Q: A phenylalanine on a loop, with a leucine on the strand beside it, marks the site on this target, an RNA methyltransferase from Gemmata. A 72-residue helical minibinder lies against it.

Target sequence: MPGPRKTSAKATTDPQLVERVRVVLNGTRSVVEKKLFGGIAWLLNGNVCVGVWQRWLIARLGGDDVAALRDPNVRPFDITGKPMRGWVKVEPAGCATDDELRDWVQQCVAFVRTLPVK

Starting design: SLRARLDALVAELIGIIENIRDKAQARRDYERVAREIQEAVAALRGEDPEAAERYQARGNRLGFGHKFAMLQ

Here is the predicted structure of the unmutated complex.
């Protein structure tokens, strides 16, 4: 027998958030979009920069991850069962406006530009 | 138990993701362990459906993690 019915929350990538990220990155050179299992990543100069997985924005912040985690809309990004240092996931409420999303994405771009080109 | 088996399989999958040296071998190993996880989840669903769904969700997250790690 199947378990309890879970009709409301599907673990699928939010297509509106994906499109909003595309708009923010439209003027950024050397960005490549890659489909992943259940999500999308944007690579800047070959380095993963920002992503969308399920409802979350996945933000690469480097050492600013600790400060960002003080925000109640920010969670550890723990894809392997333990937090990945330098990365966070942002709840929809934390990037609900275009200005908020732009601020997150620009922080990711600024960090990734400090990394060697791949 | 099925939960103990699943915990061991998840740990093995995490190790594959964290220690990629040969991408082709890592993909093959990942696919084998992911298949074993799906079989164990299916069996667990007959005993404890809520726990099975939690392991299914974790397996889906690790699938994203594997592809993400392959890009690093």
């Amino acid at each position: 027998m199947p378990g309890p019915r879970k009709t409301s929350a599907k673990a699928t990538t939010d297509p509106q958030l994906v499109e909003r990220v595309r708009v923010v990155l439209n003027g950024t050179r050397s960005v490549v979009e890659k489909k992943l299992f259940g999500g999308i990543a944007w690579l800047l100069n070959g380095n993963v920069c920002v992503g969308v997985w399920q409802r979350w924005l996945i933000a690469r912040l480097g050492g600013d991850d600790v400060a960002a985690l003080r925000d109640p809309n920010v969670r550890p990004f723990d894809i392997t069962g333990k937090p990945m240092r330098g990365w966070v996931k942002v709840e929809p409420a934390g990037c609900a406006t275009d200005d908020e999303l732009r601020d997150w994405v620009q922080q990711c771009v600024a960090f990734v530009r400090t990394l060697p080109v791949k | 138990s099925l939960r103990a088996r699943l915990d061991a399989l998840v740990a093995e999958l995490i190790g594959i993701i964290e220690n990629i040296r040969d991408k082709a071998q890592a993909r093959r190993d990942y696919e084998r362990v992911a298949r074993e996880i799906q079989e164990a989840v299916a069996a667990l669903r007959g005993e404890d459906p809520e726990a099975a769904e939690r392991y299914q969700a974790r397996g889906n997250r690790l699938g994203f993690g594997h592809k993400f790690a392959m890009l690093q």

How do the two meet?

A: Every structure here is computed, and every verdict on binding is a prediction drawn from a modelled interface, with nothing measured. The binder's third helix supplies most of the contact, laying F64, K67, F68 and L71 across a largely nonpolar target surface that includes L36, F37, V48 and W53. Its first helix reaches the target loop carrying T80 and K82. Each design is compared with the working design, the best so far.

Q: What does I14Q do, in the binder's first helix?

A: The modelled interaction gets weaker. I14 rests against the target's T80, and with glutamine there the binder has no reliable placement. A polar amide may be a poor substitute for that nonpolar contact, so I14 stays.

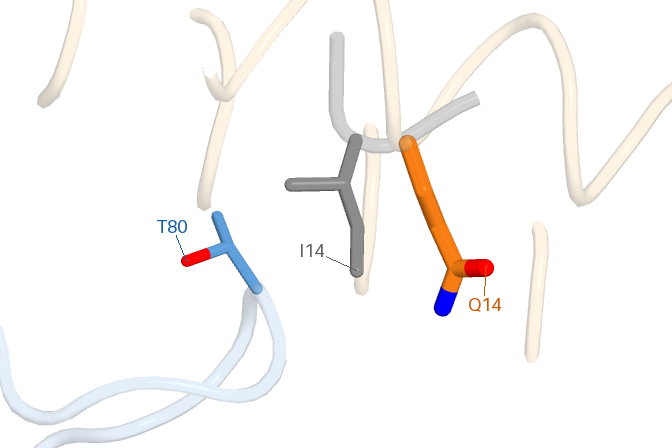
I14Q beside the target's T80, with the old side chain gray, the new one orange and target residues blue. These views use one predicted model apiece and draw its polar contacts as dashes; the text goes by what most predictions agree on, which may be fewer bonds.

Q: And L71R, near the end of the third helix?

A: It is predicted to destabilize the complex. L71 covers the target's L36 and V48, whereas the arginine design cannot be positioned with confidence. These greasy strand residues probably offer little to a charged group. Leucine remains.

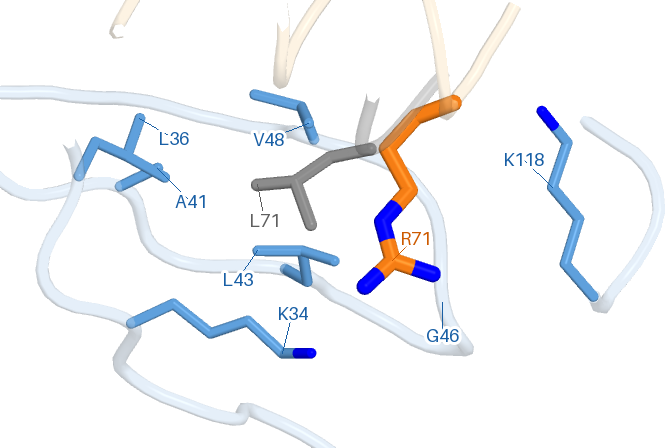
L71R with target residues K34, L36, L43 and V48.

Q: What about reversing a charge in that helix with K67D?

A: The modelled interaction gets much stronger. K67 lies against the target's L36 and F37; aspartate keeps the L36 contact and hydrogen bonds to the F37 backbone. Elsewhere, the binder's N60 meets F37 and its R61 forms a salt bridge with the target's D78. The short side chain may let the helix seat better against the loop. K67D enters the working design.

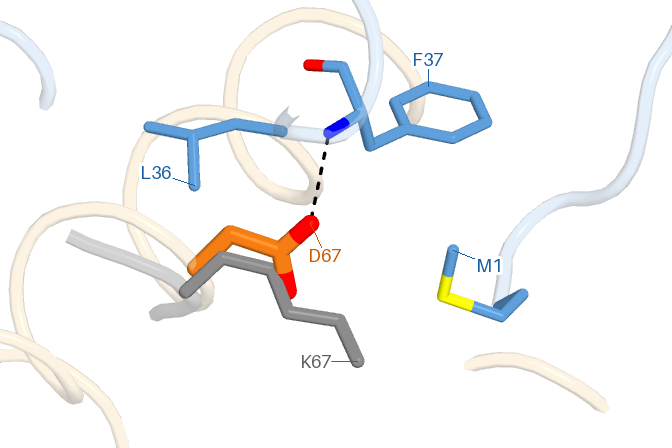
K67D near the target's L36 and F37.

Q: How does E53Y fare, earlier in the third helix?

A: Predicted binding is about the same. The binder's E53 pairs with R5 near the target's N terminus, while tyrosine finds no lasting partner. That salt bridge seems to contribute little, and the mutation is not taken up.

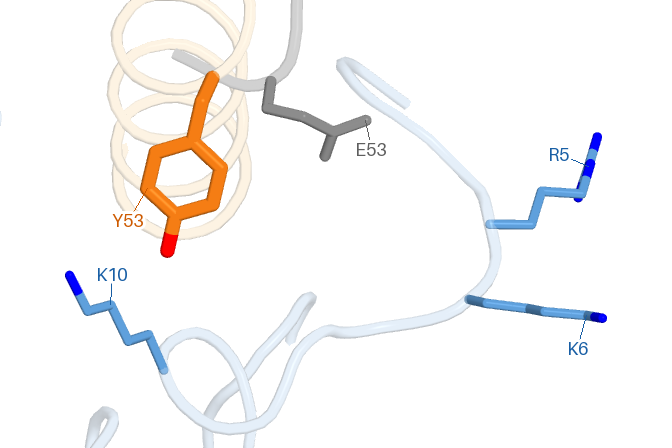
E53Y with the target's R5, K6 and K10.

Q: Suppose the new aspartate is lengthened, with D67E?

A: That is predicted to destabilize the complex severely. Glutamate still touches the target's L36 and bonds to the F37 backbone, and it adds contact with F37, as does the binder's E18 with the target's K82. The contacts don't explain the loss, though the extra methylene may strain a close fit. D67 is kept.

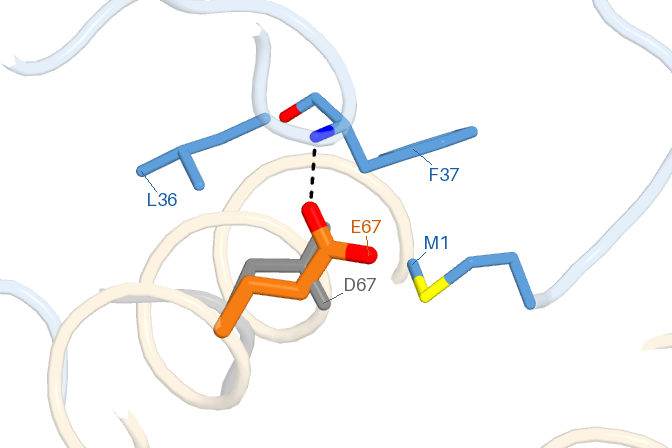
D67E beside target residues L36 and F37.

Q: What happens in the second helix with Q38K?

A: The modelled interaction hardly changes. The binder's Q38 touches the target's P2, and lysine makes no consistent contact. This looks like the fringe of the interface, and the working design is unchanged.

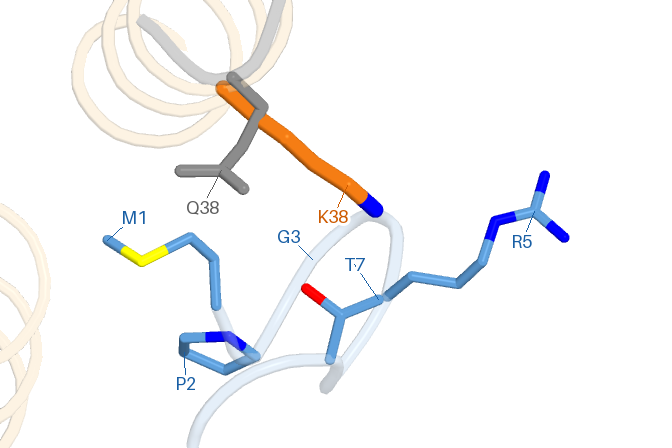
Q38K with the target's M1, P2 and R5.

Q: And F68V, back in the third helix?

A: The modelled interaction weakens. F68 nestles among the target's L36, V48, I58, F77, M84 and W87, but valine reaches only W87. The binder's R61 also loses its hydrogen bonds to the D78 and I79 backbone, and F64 leaves I79. New contacts from the binder's E18 to K82 and L62 to I79 don't compensate. Valine is probably too short for this pocket, so F68 stays.

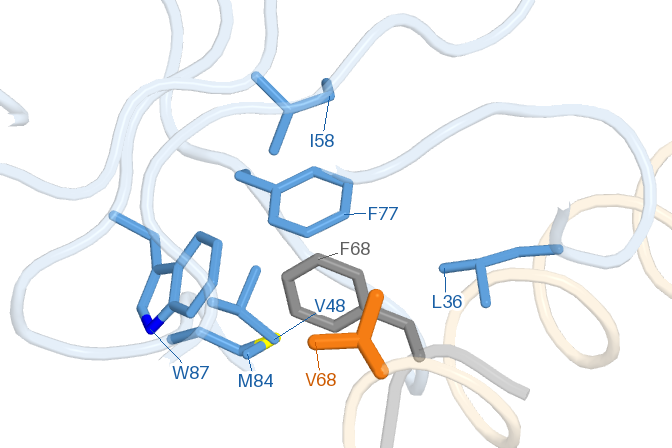
F68V among target residues L36, V48, I58, F77, M84 and W87.

Q: What does E53T do?

A: It leaves predicted stability essentially level. Threonine gives up the salt bridge to the target's R5 and holds nothing in its place, while the binder's E18 gains one with K82. E53 is retained.

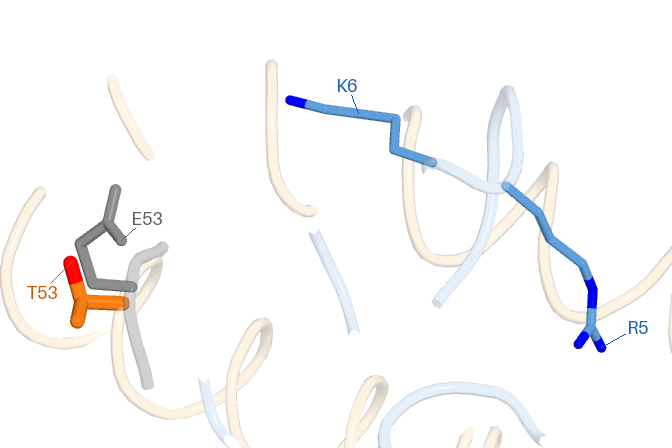
E53T near the target's R5 and K6.

Q: How about F64L, in the middle of the third helix?

A: The modelled interaction becomes far weaker. F64 touches the target's L36, G39, W53, F77 and I79. Leucine misses G39 and F77, and the binder's F68 loses M84. A broad, flat ring can lie close to a glycine and against other rings, which leucine probably cannot imitate. The phenylalanine stays.

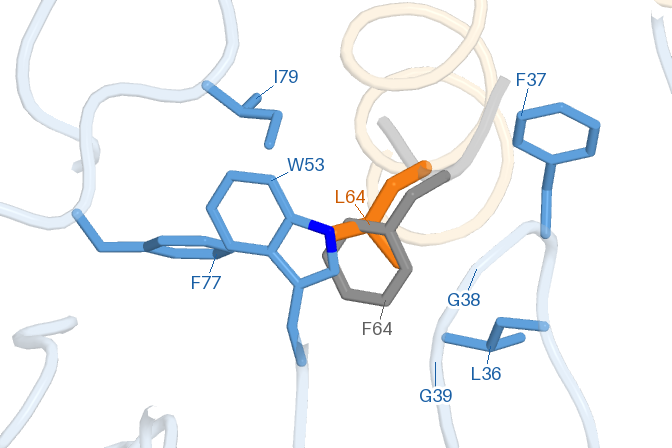
F64L with the target's L36, G39, W53, F77 and I79.

Q: And nearby in that helix, L62Q?

A: A large destabilization of the complex is predicted. L62 leans on the target's T80, and with glutamine no convincing bound arrangement emerges. Like the binder's I14, it may provide nonpolar cover for this loop, or help hold the binder's helices together. L62 is kept.

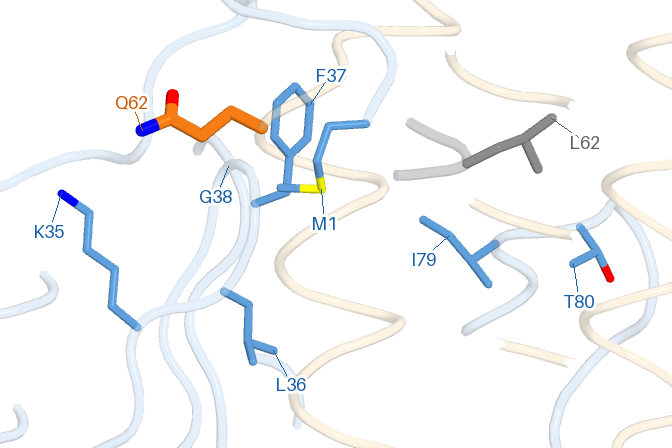
L62Q laid onto the earlier design's pose, near the target's I79 and T80.

Q: What comes of F64I?

A: Again the modelled interaction is much weaker. In place of the ring's contacts around the target's G39, W53 and F77, the prediction gives no dependable docking. Hydrophobicity alone seems insufficient, and isoleucine's branching near the backbone also suits a helix less well. The mutation is dropped.

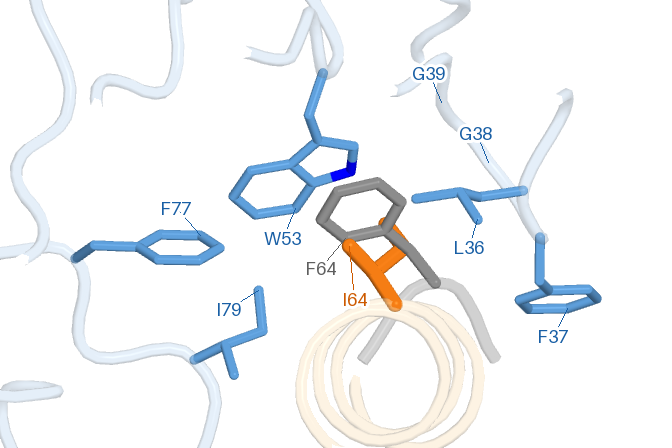
F64I among the target's L36, G39, W53, F77 and I79.

Q: What about an acid in the second helix, Q38D?

A: There is no real shift in predicted binding. The residue trades contact with the target's P2 for a salt bridge to R5, while the binder's R61 loses its salt bridge and backbone hydrogen bond to D78. These changes may cancel, or may simply matter little. Q38 remains.

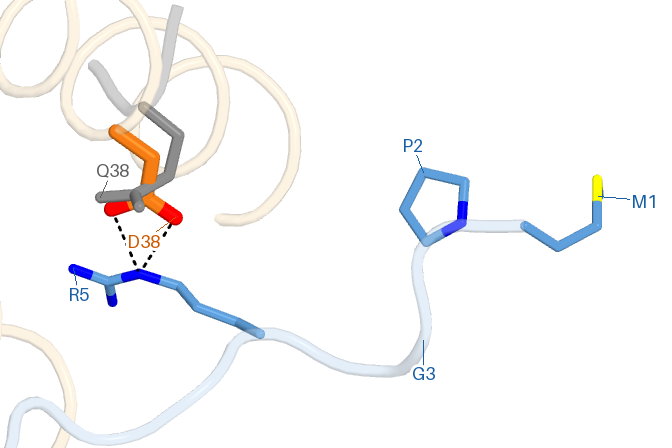
Q38D with target residues P2 and R5.

Q: And F64S?

A: It is predicted to destabilize the complex greatly, and the binder's position becomes uncertain. Small, polar serine would presumably leave the space between the target's L36, W53 and I79 unfilled. As with leucine and isoleucine, the missing ring is the likely cause, and F64 stays.

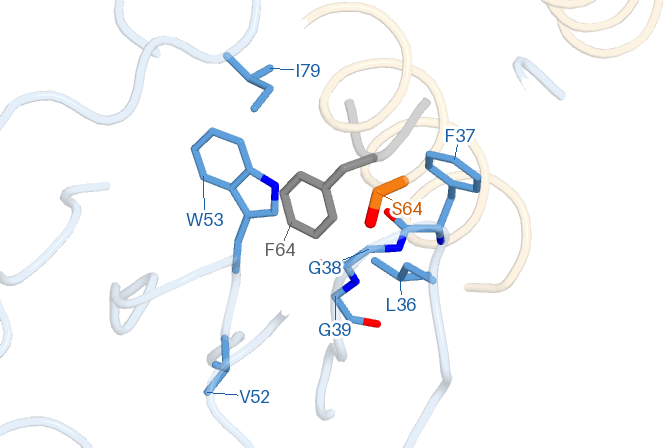
F64S laid onto the earlier design's pose, with the target's L36, G39, W53 and I79.

Q: How does L71N turn out?

A: The modelled interaction gets weaker. Asparagine leaves the target's L36 and V48 and instead touches and hydrogen bonds to K34. Taken with the arginine design, this suggests that covering the nonpolar patch is worth more than a polar contact beside it. L71 is retained.

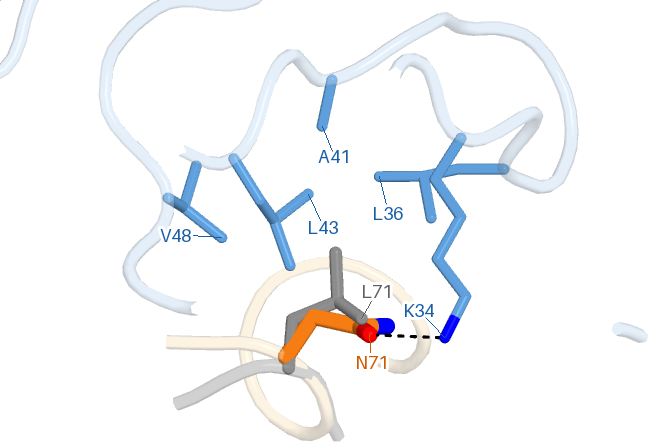
L71N near the target's K34, L36 and V48.

Q: What of the conservative mutation E53D?

A: Predicted stability holds about steady. Aspartate keeps the charge but does not sustain the salt bridge with the target's R5. Tyrosine, threonine and aspartate all lose it at no clear cost, perhaps because exposed charge pairs compete with water. The working design keeps E53.

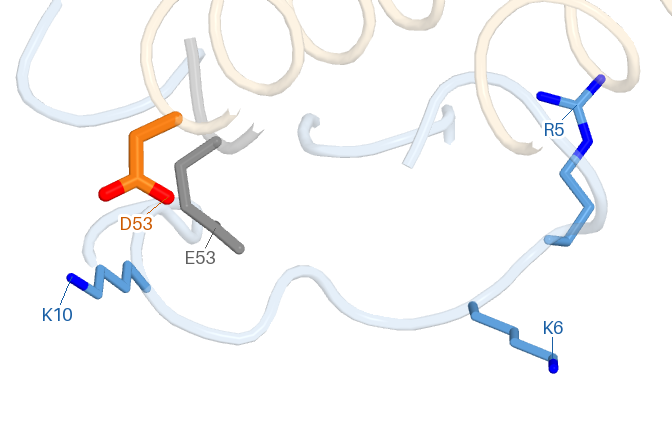
E53D with the target's R5, K6 and K10.

Q: What does G63F do, in the third helix?

A: It is predicted to stabilize the complex. The binder's G63 only grazes the target's F37, whereas phenylalanine settles against it. The new ring probably buries more of that aromatic side chain, and replacing glycine may also steady the helix. G63F joins K67D in the working design.

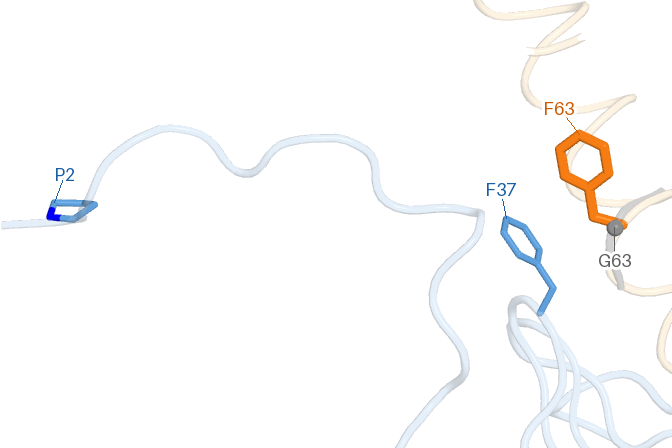
G63F with the target's P2 and F37.

Q: And removing a charge from the first helix, with E18Q?

A: The modelled interaction is about as strong as before. The binder's E18 now touches and hydrogen bonds to the target's T80, and glutamine does both too. The charge appears dispensable, but with no gain E18 stays.

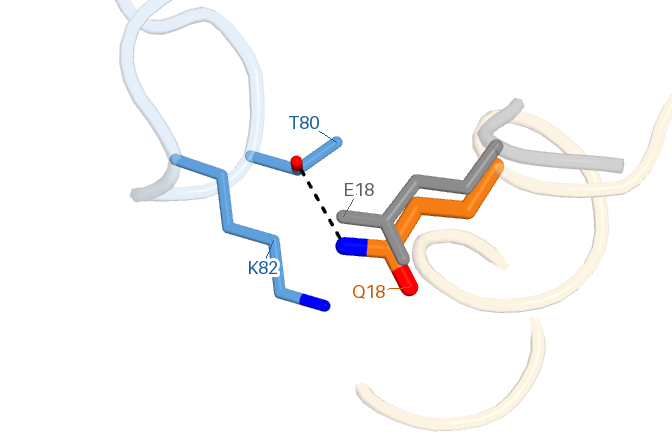
E18Q beside the target's T80 and K82.

Q: How does F68L compare?

A: It makes little difference to predicted binding. Leucine keeps the target's L36, V48, F77 and W87 but lets go of I58 and M84, and the binder's F64 loses I79. Unlike valine, it seems long enough to span the pocket, so a ring may be optional here. F68 carries on.

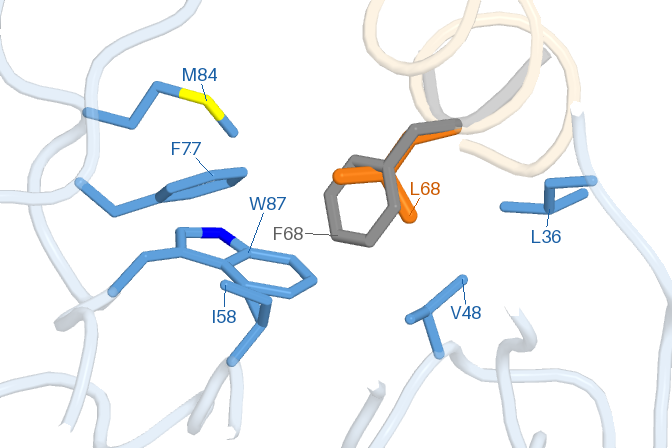
F68L among the target's L36, V48, I58, F77, M84 and W87.

Q: And F68W?

A: The complex is predicted to be about equally stable. Tryptophan keeps the phenylalanine's partners and also reaches the target's A41 and G51. The pocket evidently has room, but extra contact brings no clear benefit, and the mutation is not adopted.

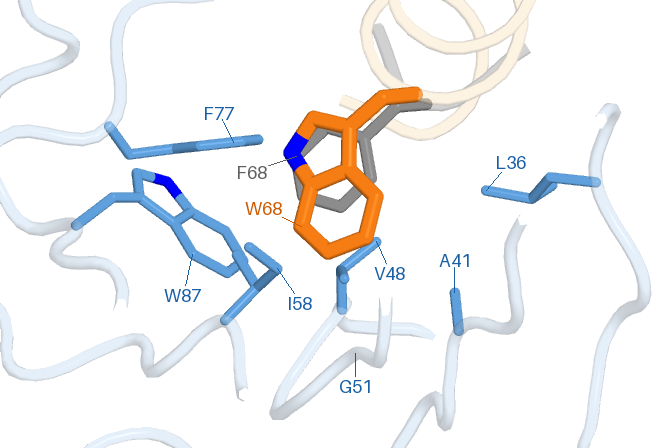
F68W with target residues L36, A41, V48, G51, F77 and W87.

Q: Which design is best overall?

A: The one carrying G63F and K67D, both beside the target's F37. Its modelled interaction is much stronger than the starting design's, and its interface is predicted with confidence.

Final design: SLRARLDALVAELIGIIENIRDKAQARRDYERVAREIQEAVAALRGEDPEAAERYQARGNRLFFGHDFAMLQ

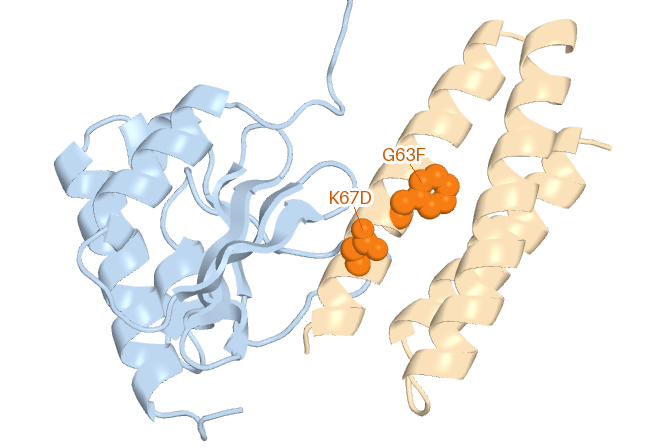
The whole final complex, with the target pale blue, the binder pale orange and the side chains that differ from the start as orange spheres.

Q: So what does this target want from a binder?

A: The predictions favor a helix that covers the nonpolar surface around the target's L36 and embraces the F37 loop. Binder position 64 calls for phenylalanine, against the target's G39, W53 and F77. Position 68 needs a sizeable hydrophobic side chain, with leucine, phenylalanine and tryptophan all serving. At the loop, the predictions favor phenylalanine at binder position 63 and a short aspartate at 67, bonded to the F37 backbone. The binder's L71 should stay nonpolar over the target's L36 and V48, as should its I14 and L62 at T80.

They count against leucine, isoleucine or serine at binder position 64, valine at 68, lysine or glutamate at 67, and polar replacements at 14, 62 and 71. The mutations tried at 18, 38 and 53 barely move predicted binding, so charge pairing at the edges seems to matter less than a close fit at the centre.